An aspartate sits on an edge strand of this bacterial protein, which is required for attachment to host cells. It offers a partner two kinds of chemistry: a negatively charged side chain, and a backbone that can hydrogen-bond to another strand. The binder explored here is an 88-residue minibinder.

Target sequence: MTAWVLVADASRARIFSADKSFSELQELQDFAHPESRLHEQSMQSDRPGRVFDSAGDGRHAMGKENPPKKHEATRFAKTLCEHINMGRARGDFEKLYIIAAPAFLGELRQGMNPTTQKAVVEEVSKNLATQSVEEIRAQLPQFL

Starting binder: SPEELRVEREARELLREIRAELPPGFDEEAVLRVLRERRRRAAAHGQSVVDVEVDVDPDARYVVLRIIGPVPDEEYARARAERRAAAQ

In silico complex, binder last:
């Protein structure tokens, strides 16, 4: 019996597997949205008014403040779920453990199909995406 | 250090393999930062990072890097051969 462990936040995710050995997670694949520094500086030519108006202009603050980041989190969750749903359909795992921050966990639930949702054994509402494999393993039952 | 040089070399090699799949003008240093970090994590456990796939949403100019591994080197070679054959 193979279990997968998904550890994620809005910009990165790690998928581990565990088999009969139960003592060790094997990292299978990572997902990451690269955070652009040039994009924030060079591609925001119409942003100066946003800083000036951020205190009082809801139209500018709402339109400039976070629309790409909110859409990015939803889009990231969709990408992750496409891979997880496909892995379930291939029979790559029978059990799924999810460790994700509460807001992102909701996004993941929206993207998982019913067959994948039935494979979910446990959800842990914590952001551990950057933690060591040992810290991640400590959040999971001794027997996966 | 020799390990840092290896991390940089391997991260840049992976970037070269995927560069054509990135949107024009995408911040390649942001990609390198992801690849270096992942390679350092793999190296700390004596493992290799084996492949990178790019998922691009052209409407949003949104990029997700899917980094496959760590896997044994023989699995990496097989997976790459299959992917290259499928692309032809």
């Amino acid at each position: 019996m193979t279990a997968w462990v998904l550890v994620a936040d809005a910009s990165r995710a790690r998928i581990f597997s565990a088999d009969k050995s139960f003592s060790e997670l094997q990292e299978l694949q990572d997902f990451a949205h690269p955070e652009s520094r040039l994009h924030e500086q060079s591609m925001q030519s119409d942003r100066p008014g946003r800083v000036f108006d951020s205190a009082g202009d809801g139209r500018h603050a709402m339109g400039k403040e976070n629309p790409p980041k909110k859409h990015e989190a939803t889009r990231f969750a969709k990408t992750l779920c496409e891979h997880i749903n496909m892995g379930r359909a291939r029979g790559d795992f029978e059990k799924l453990y999810i460790i994700a921050a509460p807001a992102f966990l909701g996004e993941l639930r929206q993207g998982m199909n019913p067959t994948t949702q039935k494979a979910v054994v446990e959800e842990v509402s914590k952001n551990l995406a950057t933690q060591s494999v040992e810290e991640i393993r400590a959040q999971l039952p001794q027997f996966l | 250090s020799p390990e840092e040089l290896r991390v940089e070399r391997e991260a840049r090699e992976l970037l070269r393999e995927i560069r054509a799949e990135l949107p024009p003008g995408f911040d390649e240093e942001a990609v390198l930062r992801v690849l270096r970090e992942r390679r350092r994590r793999a190296a700390a456990h004596g493992q290799s990072v084996v492949d990178v796939e790019v998922d691009v949403d052209p409407d949003a100019r949104y990029v997700v890097l899917r980094i496959i591994g760590p896997v044994p080197d023989e699995e990496y070679a097989r997976a790459r051969a299959e992917r290259r054959a499928a692309a032809q």

That aspartate is target D30. In the starting design, the binder's second strand pairs with it and with target A32. The binder's second helix lies over the target's P34 loop and reaches back to D30, while a binder loop meets the target helix bearing E72 and R75.

Every structure and outcome here is a computational prediction, with no experimental measurement behind it. Substitutions are always in the binder, and each variant is built on and compared with the current lead, initially the starting design.

## Variant 1: position 65

How does L65Y, in the second strand, rate as a change to predicted binding?

Result: Most likely very harmful. Binder L65 pairs its backbone with target A32 and packs against target P34. With tyrosine there, no reliable bound arrangement emerges. The backbone could in principle still pair, so the bulkier ring may simply not fit the space that leucine occupies.

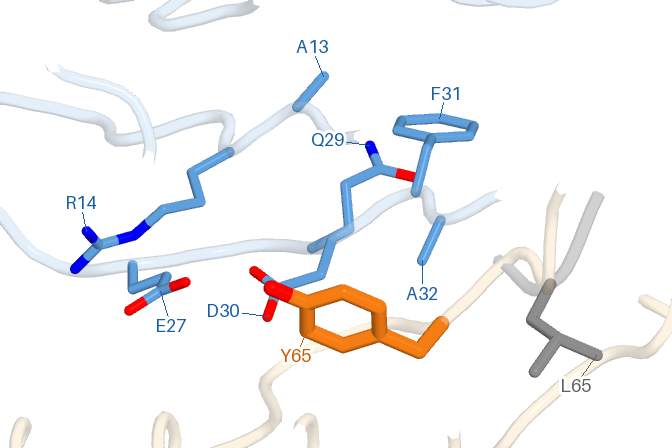
L65Y is overlaid on the earlier pose near target F31 and A32, with the old side chain gray, the new one orange and target residues blue. These views use one predicted model apiece and draw its polar contacts as dashes; some don't hold up in repeat predictions, and the text doesn't count them.

## Variant 2: position 67

Suppose I67N is introduced, further along that strand. Is binding predicted to drop?

Result: Yes, it is predicted to drop sharply. Binder I67 pairs with the backbone of target D30 and packs against that residue, but the asparagine variant cannot be placed with confidence. Isoleucine is hydrophobic and favors strands. Asparagine is polar and a poor strand former, which plausibly undermines the pairing.

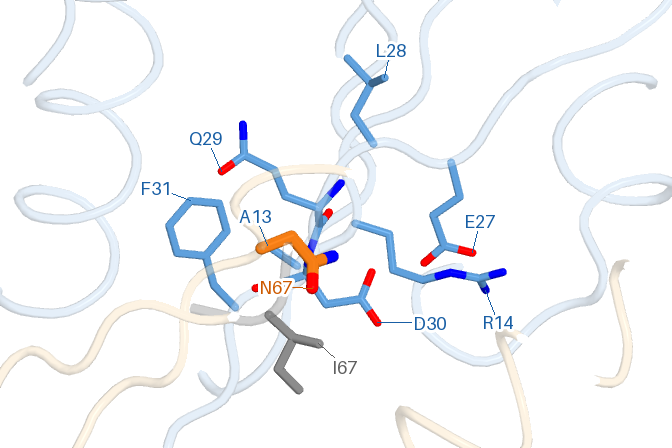
I67N is overlaid on the earlier pose beside target Q29, D30 and F31.

## Variant 3: positions 30 and 68

Is A30S in the second helix, together with I68F in the second strand, a good idea or a bad one?

Result: A bad idea; predicted binding drops. Binder A30 rests on target P34, which the serine only grazes. Phenylalanine trades a faint touch on target L28 for packing against target Q29. Meanwhile, binder D27 loses its hydrogen bond to target S36, and binder R33 loses one to the backbone of target E35. The looser hold on this loop may outweigh the new packing, though either substitution could be responsible.

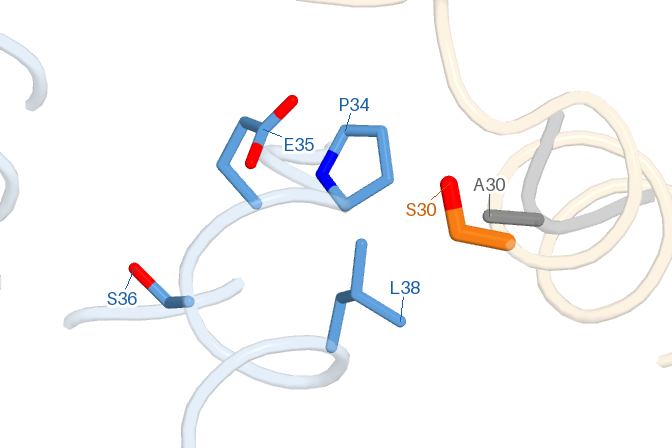
A30S is shown with target P34, E35, S36 and L38.

## Variant 4: positions 26, 31 and 33

Do F26Y, V31I and R33M bring about stronger predicted binding than the current lead's?

Result: No, predicted binding weakens greatly. Binder F26, in a loop, and V31, in the second helix, both pack on target P34. Binder R33 hydrogen-bonds to the backbone of target E35, which a methionine side chain cannot do. The variant has no dependable pose. Crowding around the proline is one possible cause, but the three changes cannot be separated here.

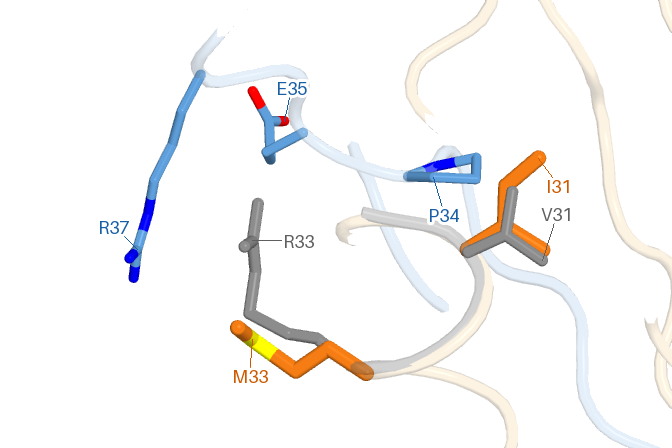
R33M and V31I are overlaid on the earlier pose near target P34, E35 and R37.

## Variant 5: positions 38 and 66

Briefly, what do R38A and R66A do to predicted binding?

Result: They impair it severely. From the second helix, binder R38 forms a salt bridge with target D30. From the second strand, binder R66 hydrogen-bonds to target Q29 and packs on target F31 and H83. Alanine offers neither charge nor reach, and no convincing complex remains. Which loss matters more is unresolved.

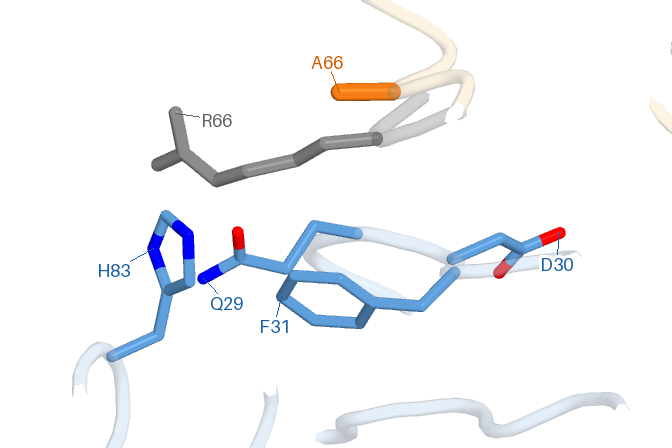
R66A is overlaid on the earlier pose with target Q29, D30, F31 and H83.

## Variant 6: position 26

Compare the F26Y variant with the current lead: which is predicted to bind more tightly?

Result: The F26Y variant, which becomes the current lead. Tyrosine keeps phenylalanine's packing on target P34, as expected of an aromatic ring beside a proline. Its hydroxyl gains no evident partner, and binder D57 stops packing on target R75, so the contacts do not explain the gain. The result does suggest that variant 4 suffers from V31I, R33M or the combination, rather than from tyrosine itself.

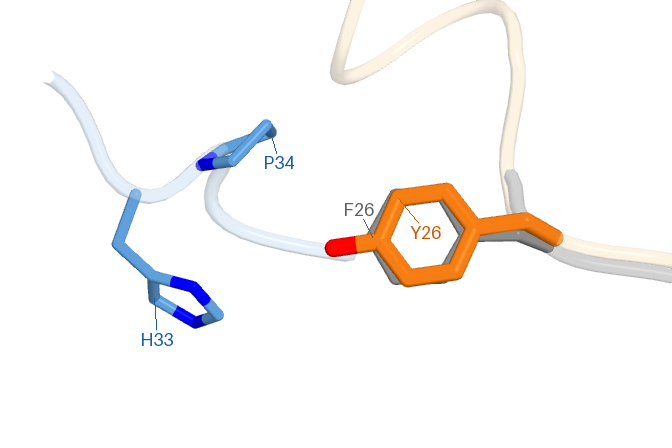
F26Y is shown beside target H33 and P34.

## Variant 7: positions 41, 66 and 70

How do R41M, R66D and P70Q rate together for predicted binding?

Result: Very harmful, in all likelihood. Binder R41, in the second helix, forms salt bridges with target E27 and D30 that methionine cannot keep. R66D replaces a long side chain lying on target F31 with a short, negative one near an already acidic strand. Binder P70 has no steady contact to lose. The pose becomes uncertain, perhaps because the charges no longer complement the target.

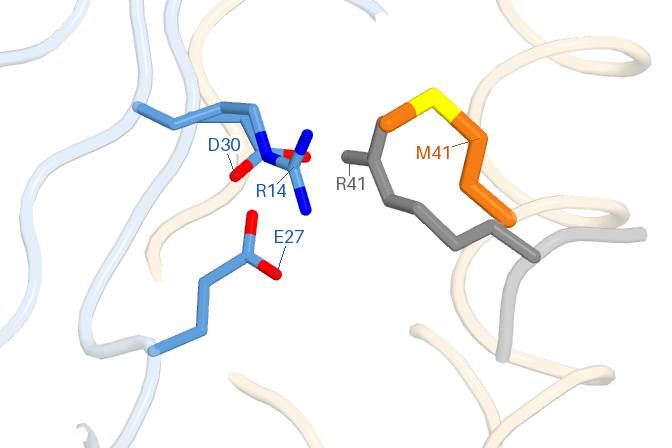
R41M is overlaid on the earlier pose near target R14, E27 and D30.

## Variant 8: positions 55 and 66

Suppose D55E and R66L are introduced, one in each strand. Is binding predicted to drop?

Result: No, it is predicted to rise, and both substitutions pass into the current lead. Binder D55 only brushes target T79. The longer glutamate packs against it and makes a hydrogen bond, despite lying near the like charge of target E82.

The binder also shifts. L66 gives up the arginine's contacts with target Q29, F31 and H83 and instead pairs its backbone with target D30, the role I67 had at the start. Binder Y26 leaves target P34, and binder D27 moves from target S36 to E35. Arginine is evidently not required at position 66, although neither substitution can claim the gain alone.

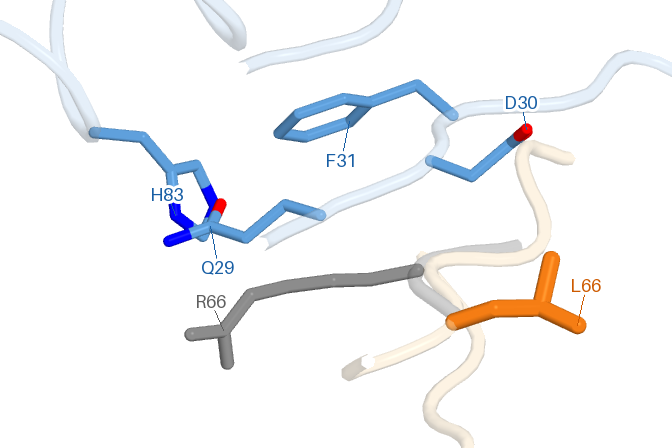
R66L is shown with target Q29, D30, F31 and H83.

## Variant 9: positions 53, 61 and 70

Are E53D, R61E and P70F a good idea or a bad one?

Result: A bad idea; predicted binding falls steeply. Binder E53 and P70, both in strands, have no lasting target contact. Binder R61, in the loop between the strands, now packs on target E72 and forms a salt bridge with it. The variant finds no trustworthy pose. Turning that attraction into repulsion is the obvious suspect, but this variant does not isolate it.

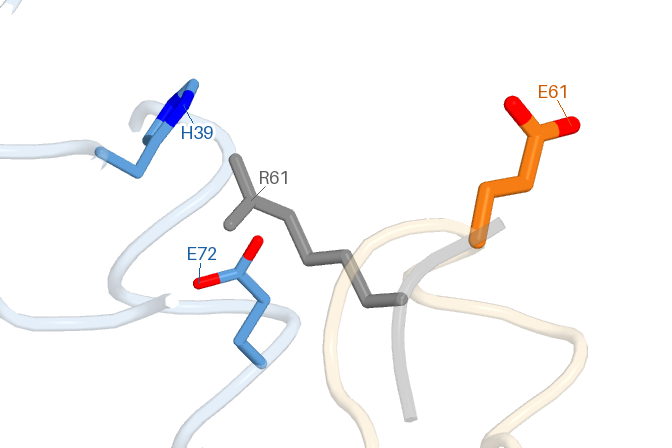
R61E is overlaid on the earlier pose near target H39 and E72.

## Variant 10: positions 45, 55 and 56

Do H45W, E55T and V56E strengthen predicted binding over the current lead?

Result: No, it is predicted to be much weaker. Binder H45, in the second helix, only skims target V133 and E134, and tryptophan adds considerable bulk there. Threonine may be too short to keep binder E55's hydrogen bond to target T79. Binder V56 has no steady target contact, though a charge could disturb its strand. Any of these might explain why the complex is no longer well defined.

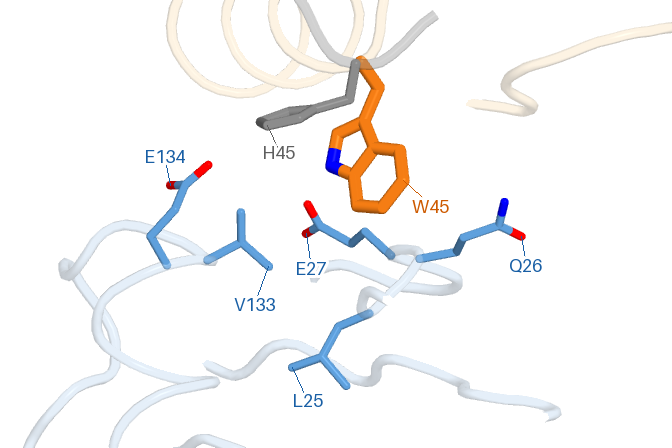
H45W is overlaid on the earlier pose near target Q26, E27, V133 and E134.

## Variant 11: position 63

Briefly, what is the predicted effect of V63P on binding?

Result: It impairs it badly. Binder V63, in the loop leading into the second strand, packs among the rings of target F31, H33 and F76. With proline, the binder has no assured placement. Proline restricts the backbone and lacks an amide hydrogen, so it may distort the approach to the strand and spoil that packing.

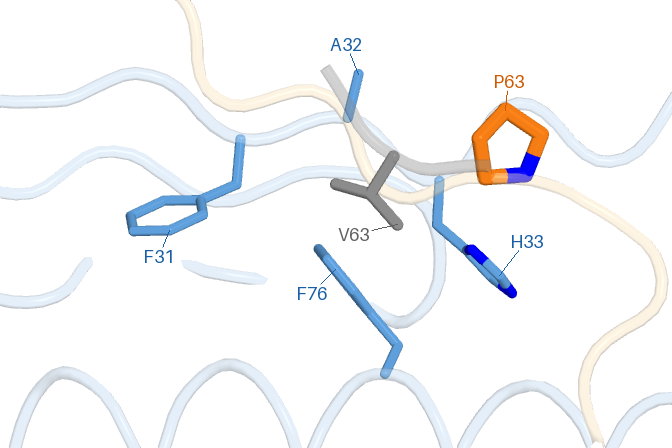
V63P is shown with target F31, A32, H33 and F76.

## Variant 12: position 61

Which is predicted to bind more tightly, the variant with R61E alone or the current lead?

Result: The current lead, by a wide margin. Binder R61 pairs with target E72, and reversing its charge is enough to leave the pose unresolved. The likely lesson is that a glutamate is unwelcome while this loop faces target E72. That could also account for variant 9.

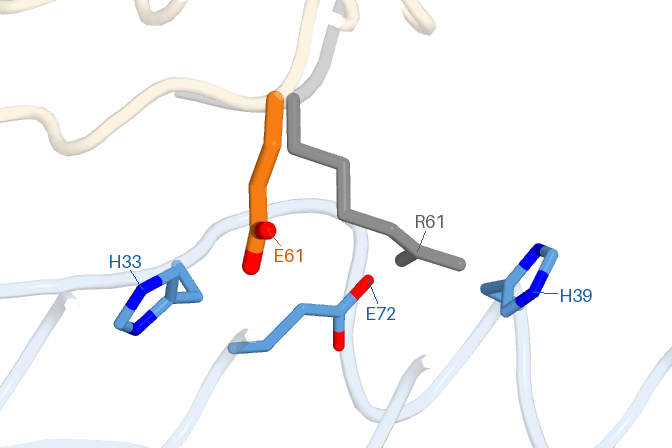
R61E is overlaid on the earlier pose with target H33, H39 and E72.

## Variant 13: positions 61 and 82

How does R61E rate for predicted binding when joined by E82A, in the binder's third helix?

Result: Most likely very harmful. Binder E82 makes no steady contact with the target. Removing its charge offsets part of the overall charge change, but supplies nothing to replace the salt bridge to target E72. Again, no credible pose is found.

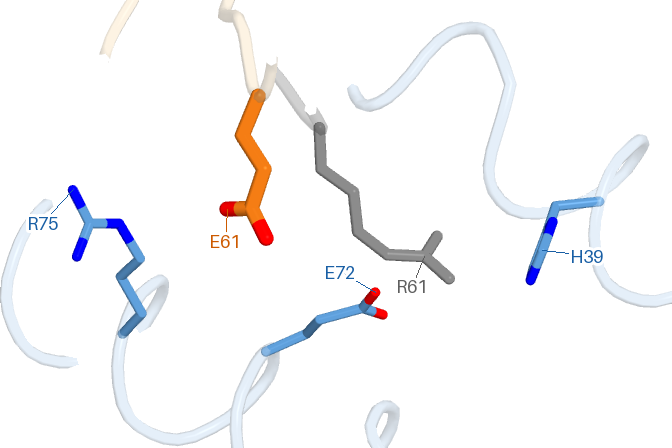
R61E is overlaid on the earlier pose near target H39, E72 and R75.

## Variant 14: positions 27, 30 and 41

Suppose D27E, A30G and R41Q are introduced. Is binding predicted to drop?

Result: Yes, a large drop is predicted, and the binder moves. Binder D27 has a backbone hydrogen bond to target E35, whereas the glutamate packs on target L38 instead. Glycine loses alanine's contact with target P34, and binder V31 and V34 leave that proline too. Glutamine swaps the salt bridges to target E27 and D30 for a hydrogen bond to target R12, whose positive charge now lies near binder R38. Weakening both the packing and the charge pairing probably unseats the helix.

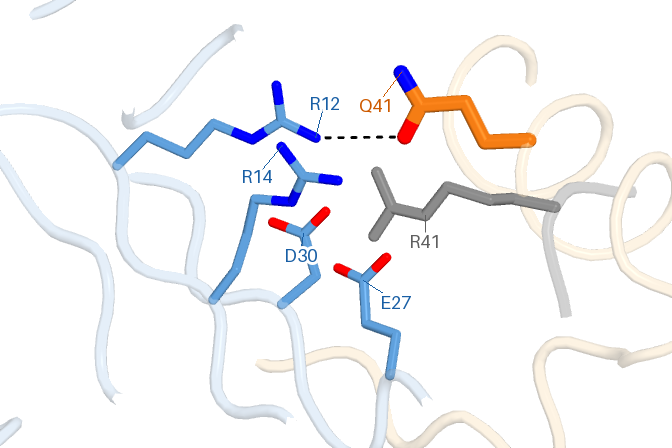
R41Q is shown with target R12, R14, E27 and D30.

## Variant 15: positions 26, 47 and 57

Y26F, Q47D and D57N: a good idea or a bad one?

Result: A bad idea; expected binding falls a long way, and the pose is no longer dependable. Y26F undoes an earlier substitution at a residue now only just touching target E35. Binder Q47, in the first strand, hydrogen-bonds to the backbone of target E27, where aspartate would bring a like charge. Binder D57 packs on target R75, and asparagine removes a charge suited to that arginine. Both charge changes look unfavorable, but neither is tested alone.

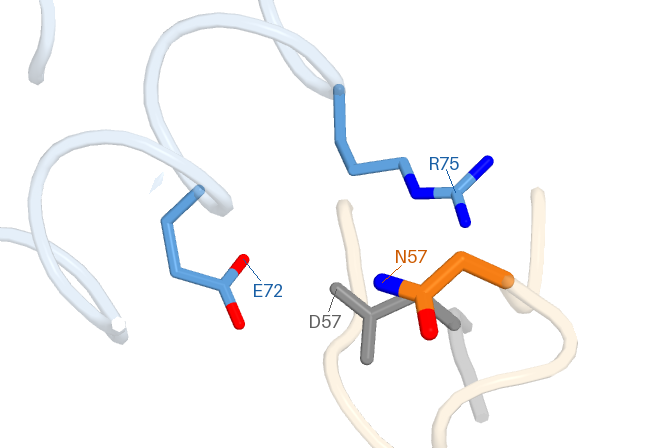
D57N is shown with target E72 and R75.

## Variant 16: positions 26, 45 and 66

Do Y26K, H45E and L66Q give stronger predicted binding than the current lead?

Result: No, predicted binding weakens markedly, with no clear bound arrangement. Binder Y26 and H45 touch the target only lightly, though H45E puts an acid near target E134. Binder L66 pairs with and packs on target D30. A polar glutamine may serve poorly there, echoing I67N, but the other substitutions could contribute.

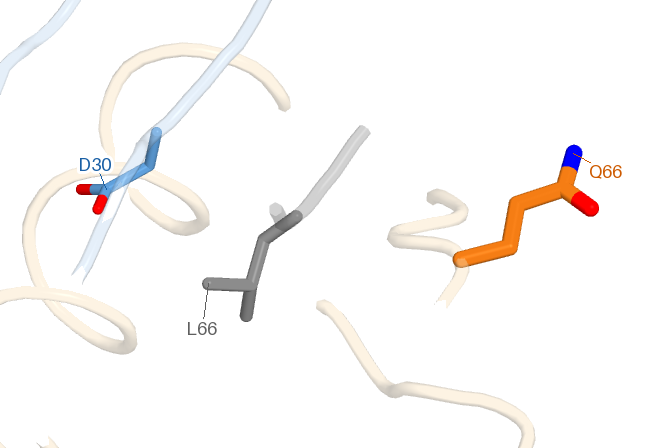
L66Q is overlaid on the earlier pose beside target D30.

## Variant 17: positions 33, 61 and 70

Briefly, what do R33A, R61E and P70F do to predicted binding?

Result: They improve it, and all three enter the current lead. Position 33 has no steady target contact before or after. Position 61 loses its salt bridge to target E72, and the glutamate holds no contact. Where binder P70 had no steady partner, F70 packs on target E27, Q29 and D30 and pairs its backbone with target L28. Unlike proline, phenylalanine has an amide hydrogen to offer a neighboring strand.

The pose shifts again. Binder L66 now pairs with target A32 and binder I68 with target D30, while binder Y26, D27 and A30 settle on target S36. This rearrangement may be why R61E is now tolerated. P70F cannot take sole credit, since variant 9 also carries it and R61E, with E53D instead of R33A.

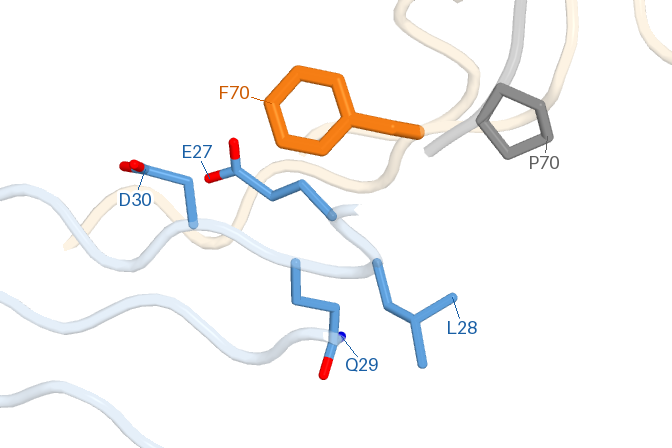
P70F is shown with target E27, L28, Q29 and D30, the old binder overlaid on the new pose.

## Variant 18: positions 47 and 68

Compare the variant carrying Q47N and I68V with the current lead: which is predicted to bind more tightly?

Result: The current lead, by far. Each side chain loses one carbon. Asparagine only grazes target E27, losing glutamine's hydrogen bond to that backbone, while valine keeps isoleucine's pairing with target D30. Binder Y26, D27 and A30 all come off target S36, and a new salt bridge from binder D59 to target R75 does not appear to compensate. Lost reach at position 47 is a plausible cause, though I68V cannot be excluded.

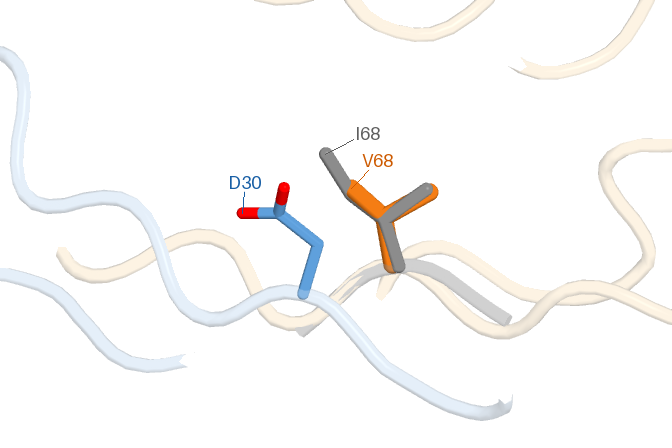
I68V is shown beside target D30.

## Variant 19: position 53

How does E53T, in the first strand, rate as a change to predicted binding?

Result: Neutral, most likely, so the current lead stays. Binder E53 only brushes target H83, and threonine makes no steady contact. This position seems to contribute little to the interface.

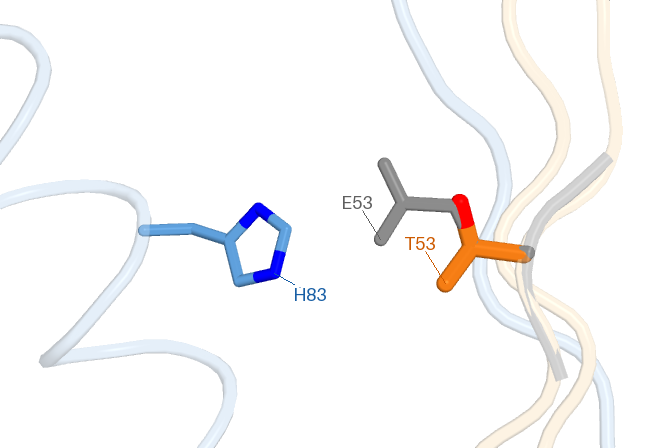
E53T is shown with target H83.

## What this target asks of a binder

The best design overall is variant 17, which carries F26Y, R33A, D55E, R61E, R66L and P70F. It is predicted to bind far better than the starting design, and its interface is modelled with confidence.

Final binder: SPEELRVEREARELLREIRAELPPGYDEEAVLAVLRERRRRAAAHGQSVVDVEVEVDPDAEYVVLLIIGFVPDEEYARARAERRAAAQ

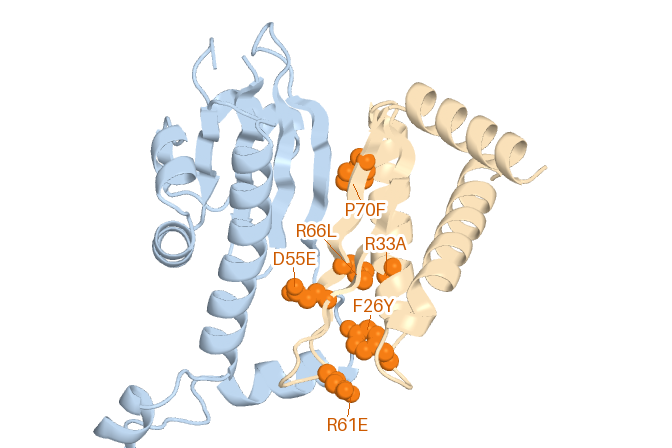
The whole final complex is shown with the target pale blue, the binder pale orange and side chains that differ from the start as orange spheres.

The predictions favor a hydrophobic strand running along the target's strand edge. Binder L66, I68 and F70 pair with target A32, D30 and L28. Between and beside them, binder L65 packs on target F31, H33, F76 and T79, and binder I67 on target F31 and H83.

Around that strand, they favor matched charges and sufficient reach: arginines at binder 38 and 41 for target D30 and E27, an aspartate at 57 for target R75, a glutamate at 55 for target T79, and a glutamine at 47 for the backbone of target E27. Binder V34 covers target P34, while binder Y26, D27 and A30 rest on target S36. Support for these choices comes mostly from modelled contacts and combined substitutions.

The predictions disfavor tyrosine at binder 65, asparagine at 67, proline at 63, and an acid facing target E72. Each of these comes from an earlier pose. Because the binder can slide along this target, a substitution is best judged by what it faces in the pose at hand.